Substitutions in an antibody Fv against a Pseudomonas Arm DNA-binding domain-containing protein

Target sequence (residues cited without a prefix): MIDKMPTGVEMNGKQLRIWFIFNGQRCREPLEGISKVNKAAIAYADNKRRTILTEIKEGRFDYAAHFPKSPRAACSQALAALR

Starting Fv (heavy chain H: and light chain L:, each numbered sequentially): VH: QVQLQQSGADLVRPGASVKLSCTASGFTVRINFMHWVKQRPEQGLEWIGRINASLGRIKYAPKFQDKATLTADTSSNTAYLQLSSLTSEDTAVYYCGRGLYLLSWGQGTTLTVSS VL: DIVMTQSQKLMSTSVGDRVSITCKASQILLVSLAWYQQKPGQSPKPLIYLIPNRNTGVPDRFTGSGSGTDFTLTINNVQSDDLADYFCLQAHSYPDTFGAGTKLELK

This is the structural model for those sequences.
């Protein structure tokens, strides 16, 4: 059976990337520290995405905690300050 | 350089109330989740609750629902933990922390409740 | 509440060894688990968060792994500076809960 990617888990070149909706915007983030893209890596990406979705739903998602090196983490903090 | 500076050690009598403070530098308290944690030598670490003032979100662990009140003051960039109806069981070190996974901690405040 | 069990209360090791400290959850977690180091008289120091992310300044010899209910903090090439208590924290389901700790000492 050919591998089926979970919703919101995708390849970007040689890296796994997840996407999710936060504050009405589609966010895309590569996953750091994955040396092989195998079933375990895909399961990890799916679990990370589902963690993020739960935290967003419960109003406790911290972008910088999940993606400290992302340029969007700094932007997310600035937008939070405007509220 | 994120820092959390907590108020000094306090000695209080049973039945009183106390308000512990946690002043931040390097980030804004109002827009972050601020957490409080209790530590006793034989009881380990206990999560008291968290507050994000900008989102209007406050959560308390069930054990602390009637003991603790979390607030934040934007003008002083300070988070507060108020403990009421103090007993000897409230004698502990109290830590504040920043973020969902507590990646920054204050130095702790020792509270002693004694007759 | 999710109970976090660290079955090993005390572990003895030698400099240069590999040590694995375990933490077991009473229900399945996703990636919302963290590890802290605490030395006497100090506040906890964050090591690992959102398994397997390493906090800034934490040496590569500290790694976090695990899934489901079973999680492990591995310390490769143990140093004398690694003498401390180690705690896990789950932030998957309210309320947040800590493990009781594992003390690491040198032989």
């Amino acid at each position: 059976m050919i591998d089926k990617m979970p919703t919101g888990v995708e390849m970007n070149g040689k890296q796994l990337r997840i996407w999710f909706i936060f504050n009405g915007q589609r966010c895309r983030e590569p996953l750091e520290g994955i040396s092989k893209v195998n079933k375990a890596a895909i399961a990890y990406a799916d679990n990370k995405r589902r963690t993020i979705l739960t935290e967003i739903k419960e109003g406790r998602f911290d972008y910088a905690a999940h993606f400290p090196k992302s340029p969007r983490a700094a932007c997310s903090q600035a937008l939070a300050a405007l509220r | 350089q994120v820092q959390l500076q907590q108020s000094g050690a306090d000695l209080v009598r049973p039945g009183a109330s106390v308000k512990l403070s946690c002043t931040a530098s390097g980030f804004t308290v109002r827009i972050n989740f601020m957490h409080w944690v209790k530590q006793r030598p034989e009881q380990g670490l206990e999560w008291i609750g968290r507050i994000n003032a900008s989102l209007g979100r406050i959560k308390y662990a069930p054990k602390f629902q009637d003991k603790a009140t979390l607030t934040a003051d934007t003008s002083s960039n300070t988070a507060y933990l108020q403990l009421s109806s103090l007993t000897s069981e409230d004698t502990a070190v109290y830590y504040c922390g920043r973020g969902l996974y507590l990646l920054s901690w204050g130095q702790g405040t020792t509270l002693t409740v004694s007759s | 509440d999710i109970v976090m069990t660290q079955s090993q209360k005390l572990m003895s090791t030698s400099v240069g060894d590999r040590v694995s400290i375990t933490c077991k959850a009473s229900q399945i977690l996703l990636v919302s688990l963290a590890w802290y180091q605490q030395k006497p008289g100090q506040s906890p120091k964050p090591l690992i968060y959102l398994i397997p992310n390493r906090n800034t300044g934490v040496p590569d010899r500290f790694t976090g792994s695990g899934s489901g209910t079973d999680f492990t903090l591995t310390i490769n090439n143990v140093q004398s500076d690694d003498l401390a208590d180690y705690f896990c924290l789950q932030a998957h389901s309210y309320p947040d809960t800590f493990g009781a700790g594992t003390k690491l000492e040198l032989k």

The structures and binding effects described here may be plausible, but all were computed and none was measured.

1. The L:L30N mutant was predicted to bind more weakly than the starting Fv, the first parent sequence. This CDR-L1 leucine had rested against N47, R50 and T51 on a target helix. The mutant could not be placed reliably, but polar asparagine was probably a poor replacement for that nonpolar packing.

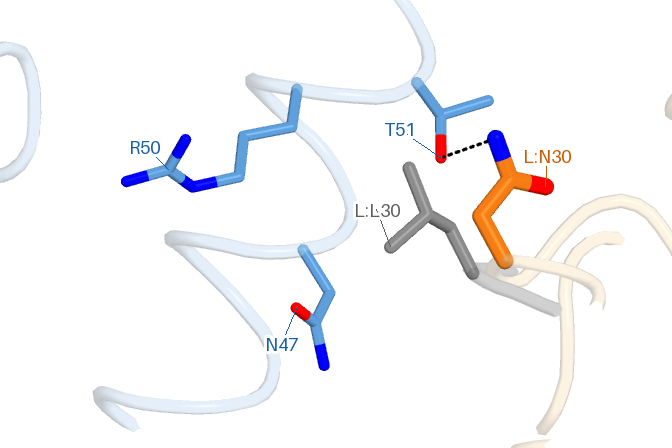
L:L30N near N47, R50 and T51, with the old side chain gray, the new one orange and target residues blue. The close-ups each come from a single predicted structure, whose polar contacts are dashed; the description keeps to bonds found in a majority of the models.

2. Together, L:L30E and L:S32V were predicted to diminish binding. Glutamate put a charge in the leucine's place, while valine removed a CDR-L1 hydroxyl that had only grazed T51 and E55. The binding geometry was uncertain, leaving no evidence that glutamate paired with nearby R50.

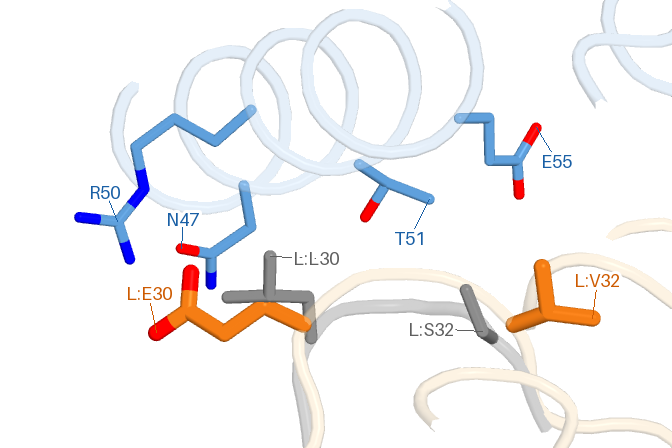
L:L30E and L:S32V overlaid on the parent's pose, with N47, R50, T51 and E55.

3. The combination of H:R30K and L:Y49L was predicted to be harmless, and the parent sequence stayed. In CDR-H1, H:R30 had hydrogen-bonded to the backbone of A81 and R83, while framework residue L:Y49 had brushed A65 and P68. Neither replacement held a lasting contact, suggesting that those interactions contributed little.

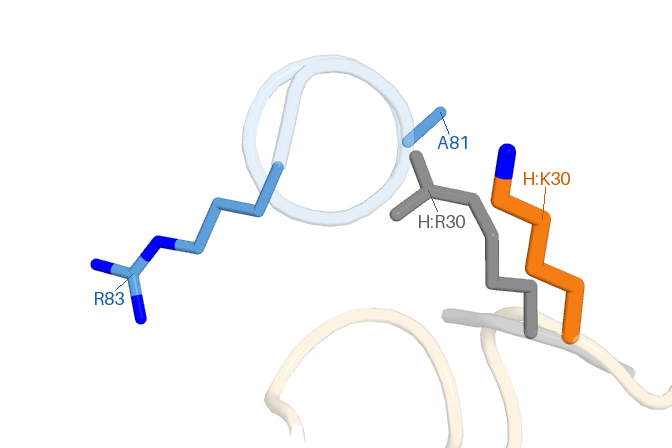
H:R30K near A81 and R83.

4. With H:L100F and L:S32D, predicted affinity was lower. The CDR-H3 leucine had lain against E55 and R60. Phenylalanine may have been too bulky there, or aspartate may have repelled E55, but no dependable pose emerged to distinguish these possibilities.

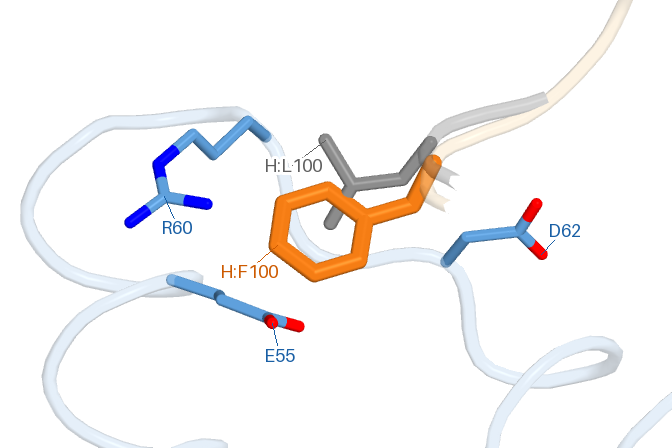
H:L100F overlaid on the parent's pose, with E55, R60 and D62.

5. The predicted effect of H:L55G with H:Y101F was negative. H:L55 in CDR-H2 had only skimmed G59 and R83, whereas H:Y101 in CDR-H3 had hydrogen-bonded to E55. Phenylalanine lacks the hydroxyl for that bond, a likely cost, although the pose was unresolved and glycine could also have loosened its loop.

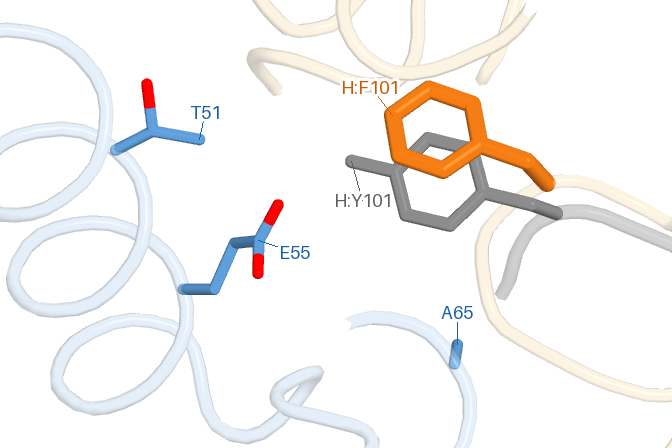
H:Y101F near T51, E55 and A65.

6. Pairing L:L30I with L:S32N was predicted to be harmful. Isoleucine is as hydrophobic as leucine but branches closer to the backbone, so shape may have mattered against N47, R50 and T51. The model was inconclusive about contacts, and the larger side chain at L:32 could have shared the blame.

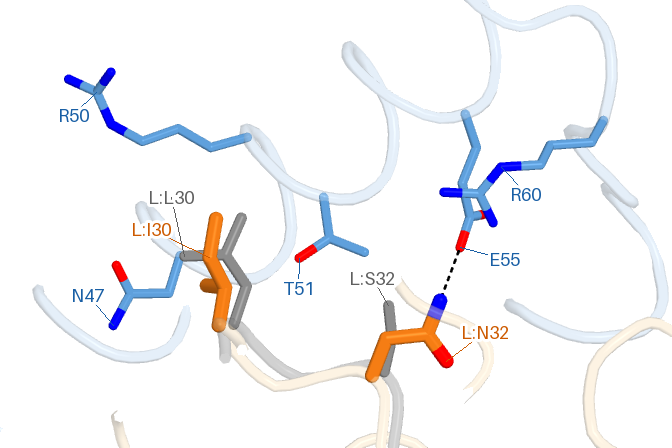
L:L30I and L:S32N near N47, R50, T51, E55 and R60.

7. The mutant carrying L:L29I and L:D96S was predicted to bind more weakly. Neither original residue, in CDR-L1 and CDR-L3 respectively, had consistently touched the target, and the mutant had no reliable placement. Contacts did not explain the result, though loop shape might have changed.

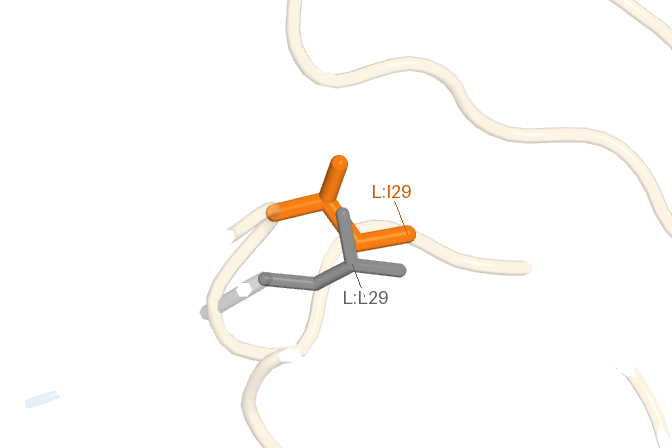
L:L29I, with no target residue close enough to draw.

8. L:H92Q was predicted to boost binding and entered the parent sequence. The CDR-L3 histidine had made a backbone hydrogen bond to R60. Glutamine kept it and added a hydrogen bond to T51, suggesting that its flexible amide reached the threonine more easily than the ring had.

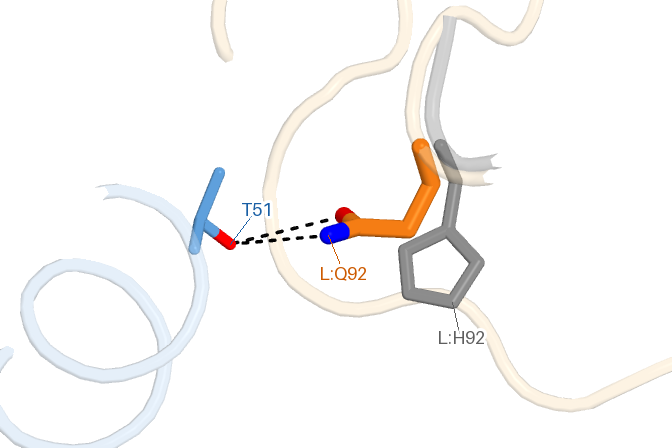
L:H92Q near T51.

9. H:L100M with L:S32N left predicted affinity about the same and was not kept. In the updated parent, H:L100 packed against R60 and D62; methionine retained only R60. Asparagine preserved the hydrogen bond that L:S32 now made to E55. H:Y101 gained packing on E55 and D62, and L:Y49 on A65, perhaps offsetting the loss of the L:Q92 backbone bond to R60.

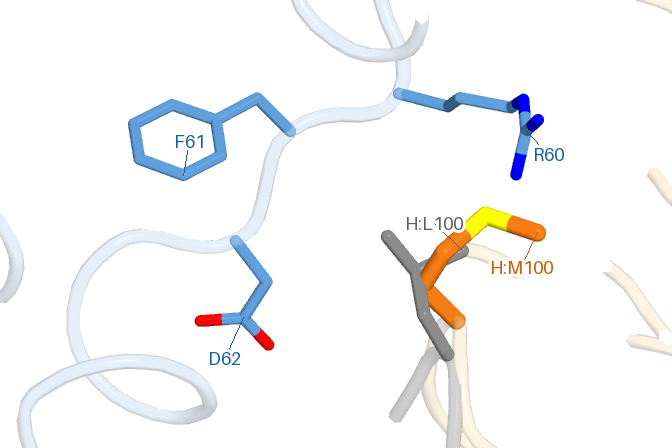
H:L100M near R60, F61 and D62.

10. The mutant with H:L100P and L:N53Q was predicted to bind more tightly and became the parent sequence. Proline kept the D62 contact, gave up R60 and may have stiffened CDR-H3. In CDR-L2, asparagine had scarcely reached Y44, but the longer glutamine hydrogen-bonded to K48 and the A65 backbone. L:Y49 also packed on A65 and bonded to its backbone, H:R57 traded G59 packing for a bond to the E58 backbone, and L:Q92 lost its T51 bond. The new hydrogen bonds offered a plausible explanation, although neither substitution was tested alone.

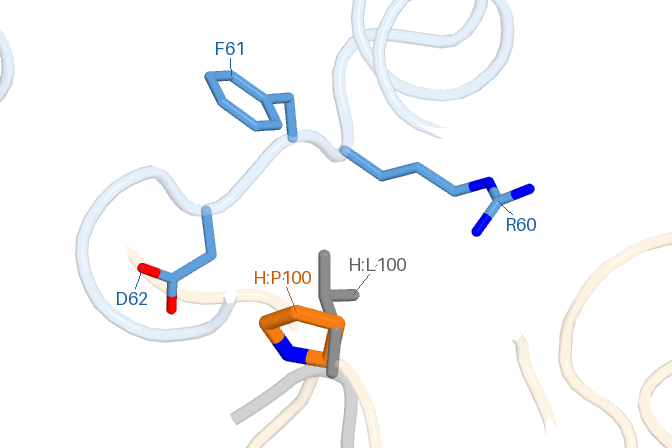
H:L100P near R60, F61 and D62.

11. Predicted affinity was much lower with L:L30Q and L:S32T. Leucine had packed on N47 and R50; glutamine kept N47 and hydrogen-bonded to T51 but left R50. Threonine, like serine in this parent, made only glancing contact with T51 and E55. Elsewhere, H:I31 came away from A81. The added hydrogen bond apparently could not make up for the lost packing.

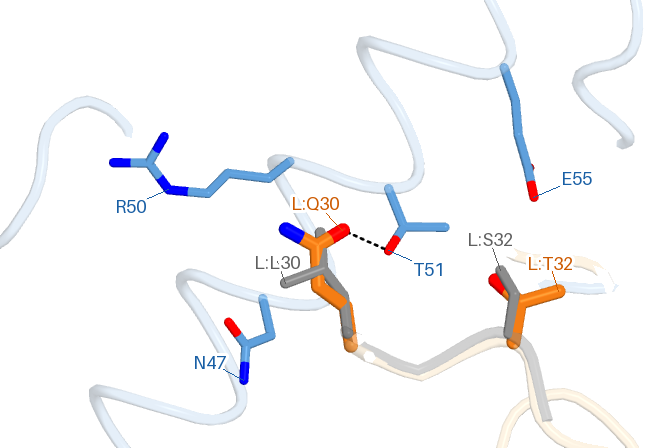
L:L30Q and L:S32T near N47, R50, T51 and E55.

12. L:L30N combined with L:V31T was predicted to diminish binding sharply. Asparagine touched T51 instead of N47 and R50. The neighboring valine had nestled against Y44, N47, K48 and T51; threonine, similar in shape but polar, kept the N47 packing and hydrogen-bonded to T51 while losing Y44 and K48. This helical face seemed to favor nonpolar coverage despite its polar residues.

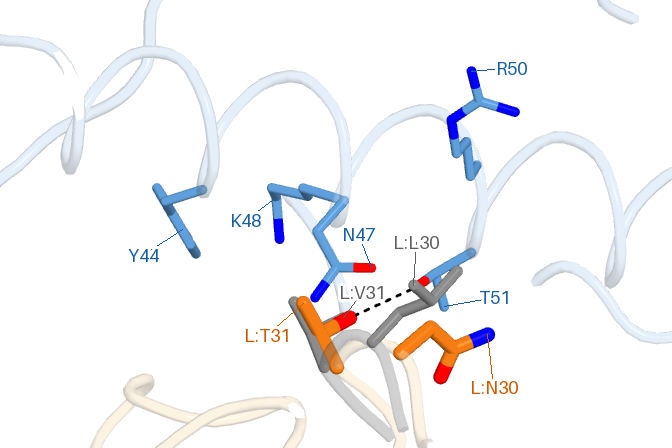
L:V31T and L:L30N near Y44, N47, K48, R50 and T51.

13. H:F33L and L:A91N together were predicted to be helpful, and both joined the parent sequence. In CDR-H1, phenylalanine had covered G59 and R60, while the smaller leucine touched only R60. In CDR-L3, asparagine kept alanine's backbone hydrogen bond to R60. No new contact accounted for the gain, and neither substitution could be credited alone.

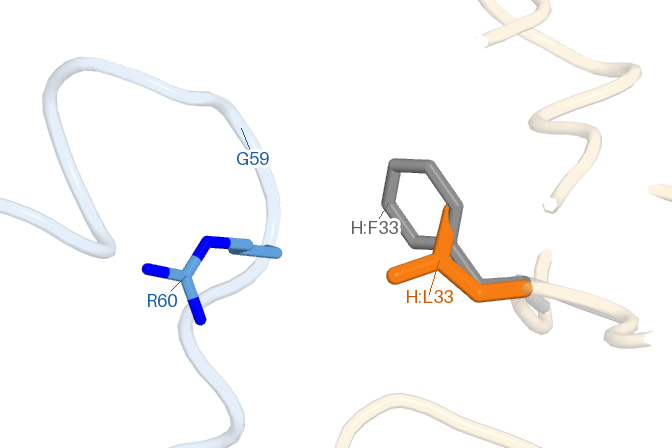
H:F33L near G59 and R60.

14. The predicted effect of L:V31Y with L:N91E was strongly negative. Tyrosine kept K48 and reached H66 through packing and a hydrogen bond, but abandoned Y44, N47 and T51. Glutamate, despite its complementary charge, lost the backbone bond to R60 and hardly touched it. H:R50 gained a salt bridge to E58, and CDR-L2 gained packing on A65 and P68, but L:L30 left R50, and H:R57 and L:Y49 lost their bonds to the target backbone. The large ring may have shifted the interface.

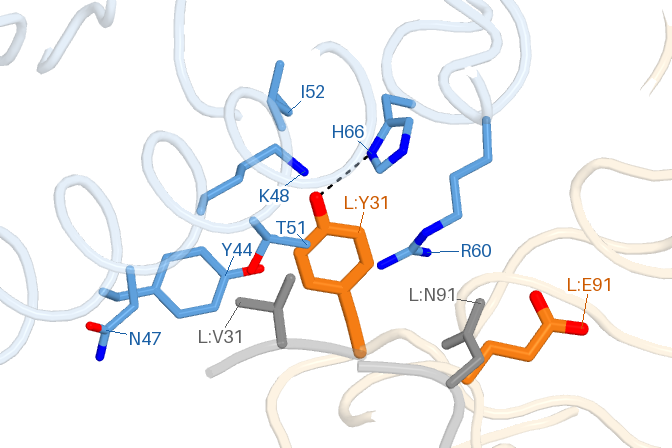
L:V31Y and L:N91E near Y44, N47, K48, T51, R60 and H66.

15. With L:L30G and L:L50S, the Fv was predicted to bind far more weakly. The leucines had supplied packing in separate places, L:L30 on N47 and R50, and L:L50 in CDR-L2 on H66. No trustworthy pose was found, but glycine and serine were probably too small to cover those surfaces.

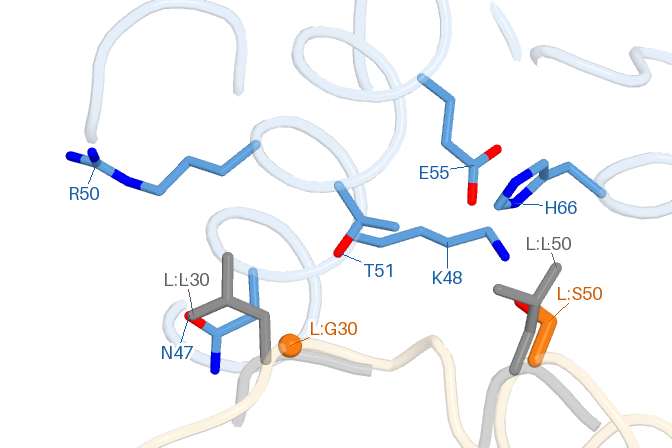
L:L50S and L:L30G near N47, K48, R50, T51, E55 and H66.

16. The mutant with H:Y101I and L:L30R had lower predicted affinity. Tyrosine had hydrogen-bonded to E55 and H66 while packing against both, as well as D62 and A65; isoleucine merely brushed A65. Arginine preserved the packing on N47 and R50, though it put a positive charge near R50. Losing the tyrosine seemed the likelier cause, but the effects were not separated.

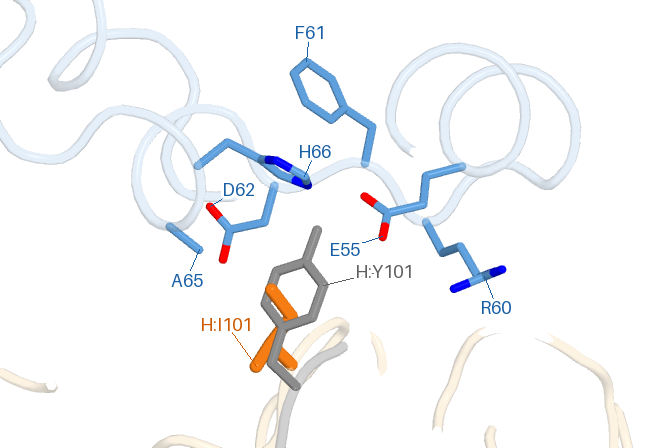
H:Y101I near E55, R60, D62, A65 and H66.

The best design was mutant 13, which carried H:F33L, H:L100P, L:N53Q, L:A91N and L:H92Q. It had a confidently modelled interface and was predicted to bind far more tightly than the starting Fv.

Final sequence: VH: QVQLQQSGADLVRPGASVKLSCTASGFTVRINLMHWVKQRPEQGLEWIGRINASLGRIKYAPKFQDKATLTADTSSNTAYLQLSSLTSEDTAVYYCGRGPYLLSWGQGTTLTVSS VL: DIVMTQSQKLMSTSVGDRVSITCKASQILLVSLAWYQQKPGQSPKPLIYLIPQRNTGVPDRFTGSGSGTDFTLTINNVQSDDLADYFCLQNQSYPDTFGAGTKLELK

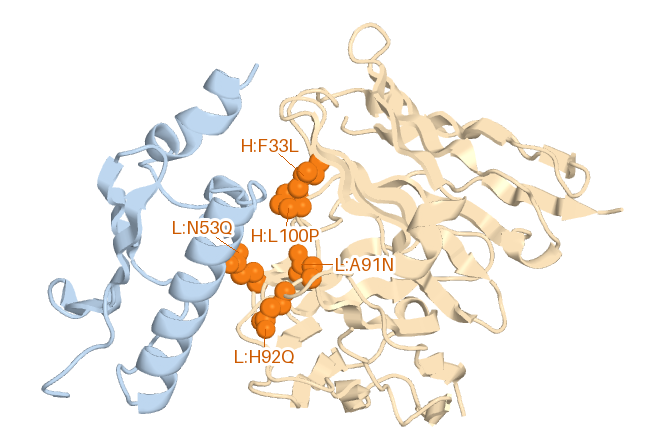
The final complex, with the target pale blue, the binder pale orange and side chains that differ from the start as orange spheres.

For this target, the predictions favored compact nonpolar side chains against the helix spanning Y44 to T51: leucine at L:30 and valine at L:31, with L:P52 beside Y44. They also favored tyrosine at H:101, whose ring and hydroxyl engaged E55, D62, A65 and H66, with L:L50 against H66. Glutamine at L:53, adopted alongside proline at H:100, linked K48 to the A65 backbone, which L:Y49 also bonded. R60 was held by packing from H:L33 and H:P100 and by backbone hydrogen bonds from L:N91 and L:Q92, while H:R57 bonded to the E58 backbone.

The predictions argued against trading the CDR-L1 packing for hydrogen bonds, enlarging L:31, shrinking the leucines at L:30 and L:50, replacing H:Y101, or adding acidic residues simply because an arginine lay nearby. Most of these cautions came from paired substitutions, so they applied more firmly to the combinations than to any single position.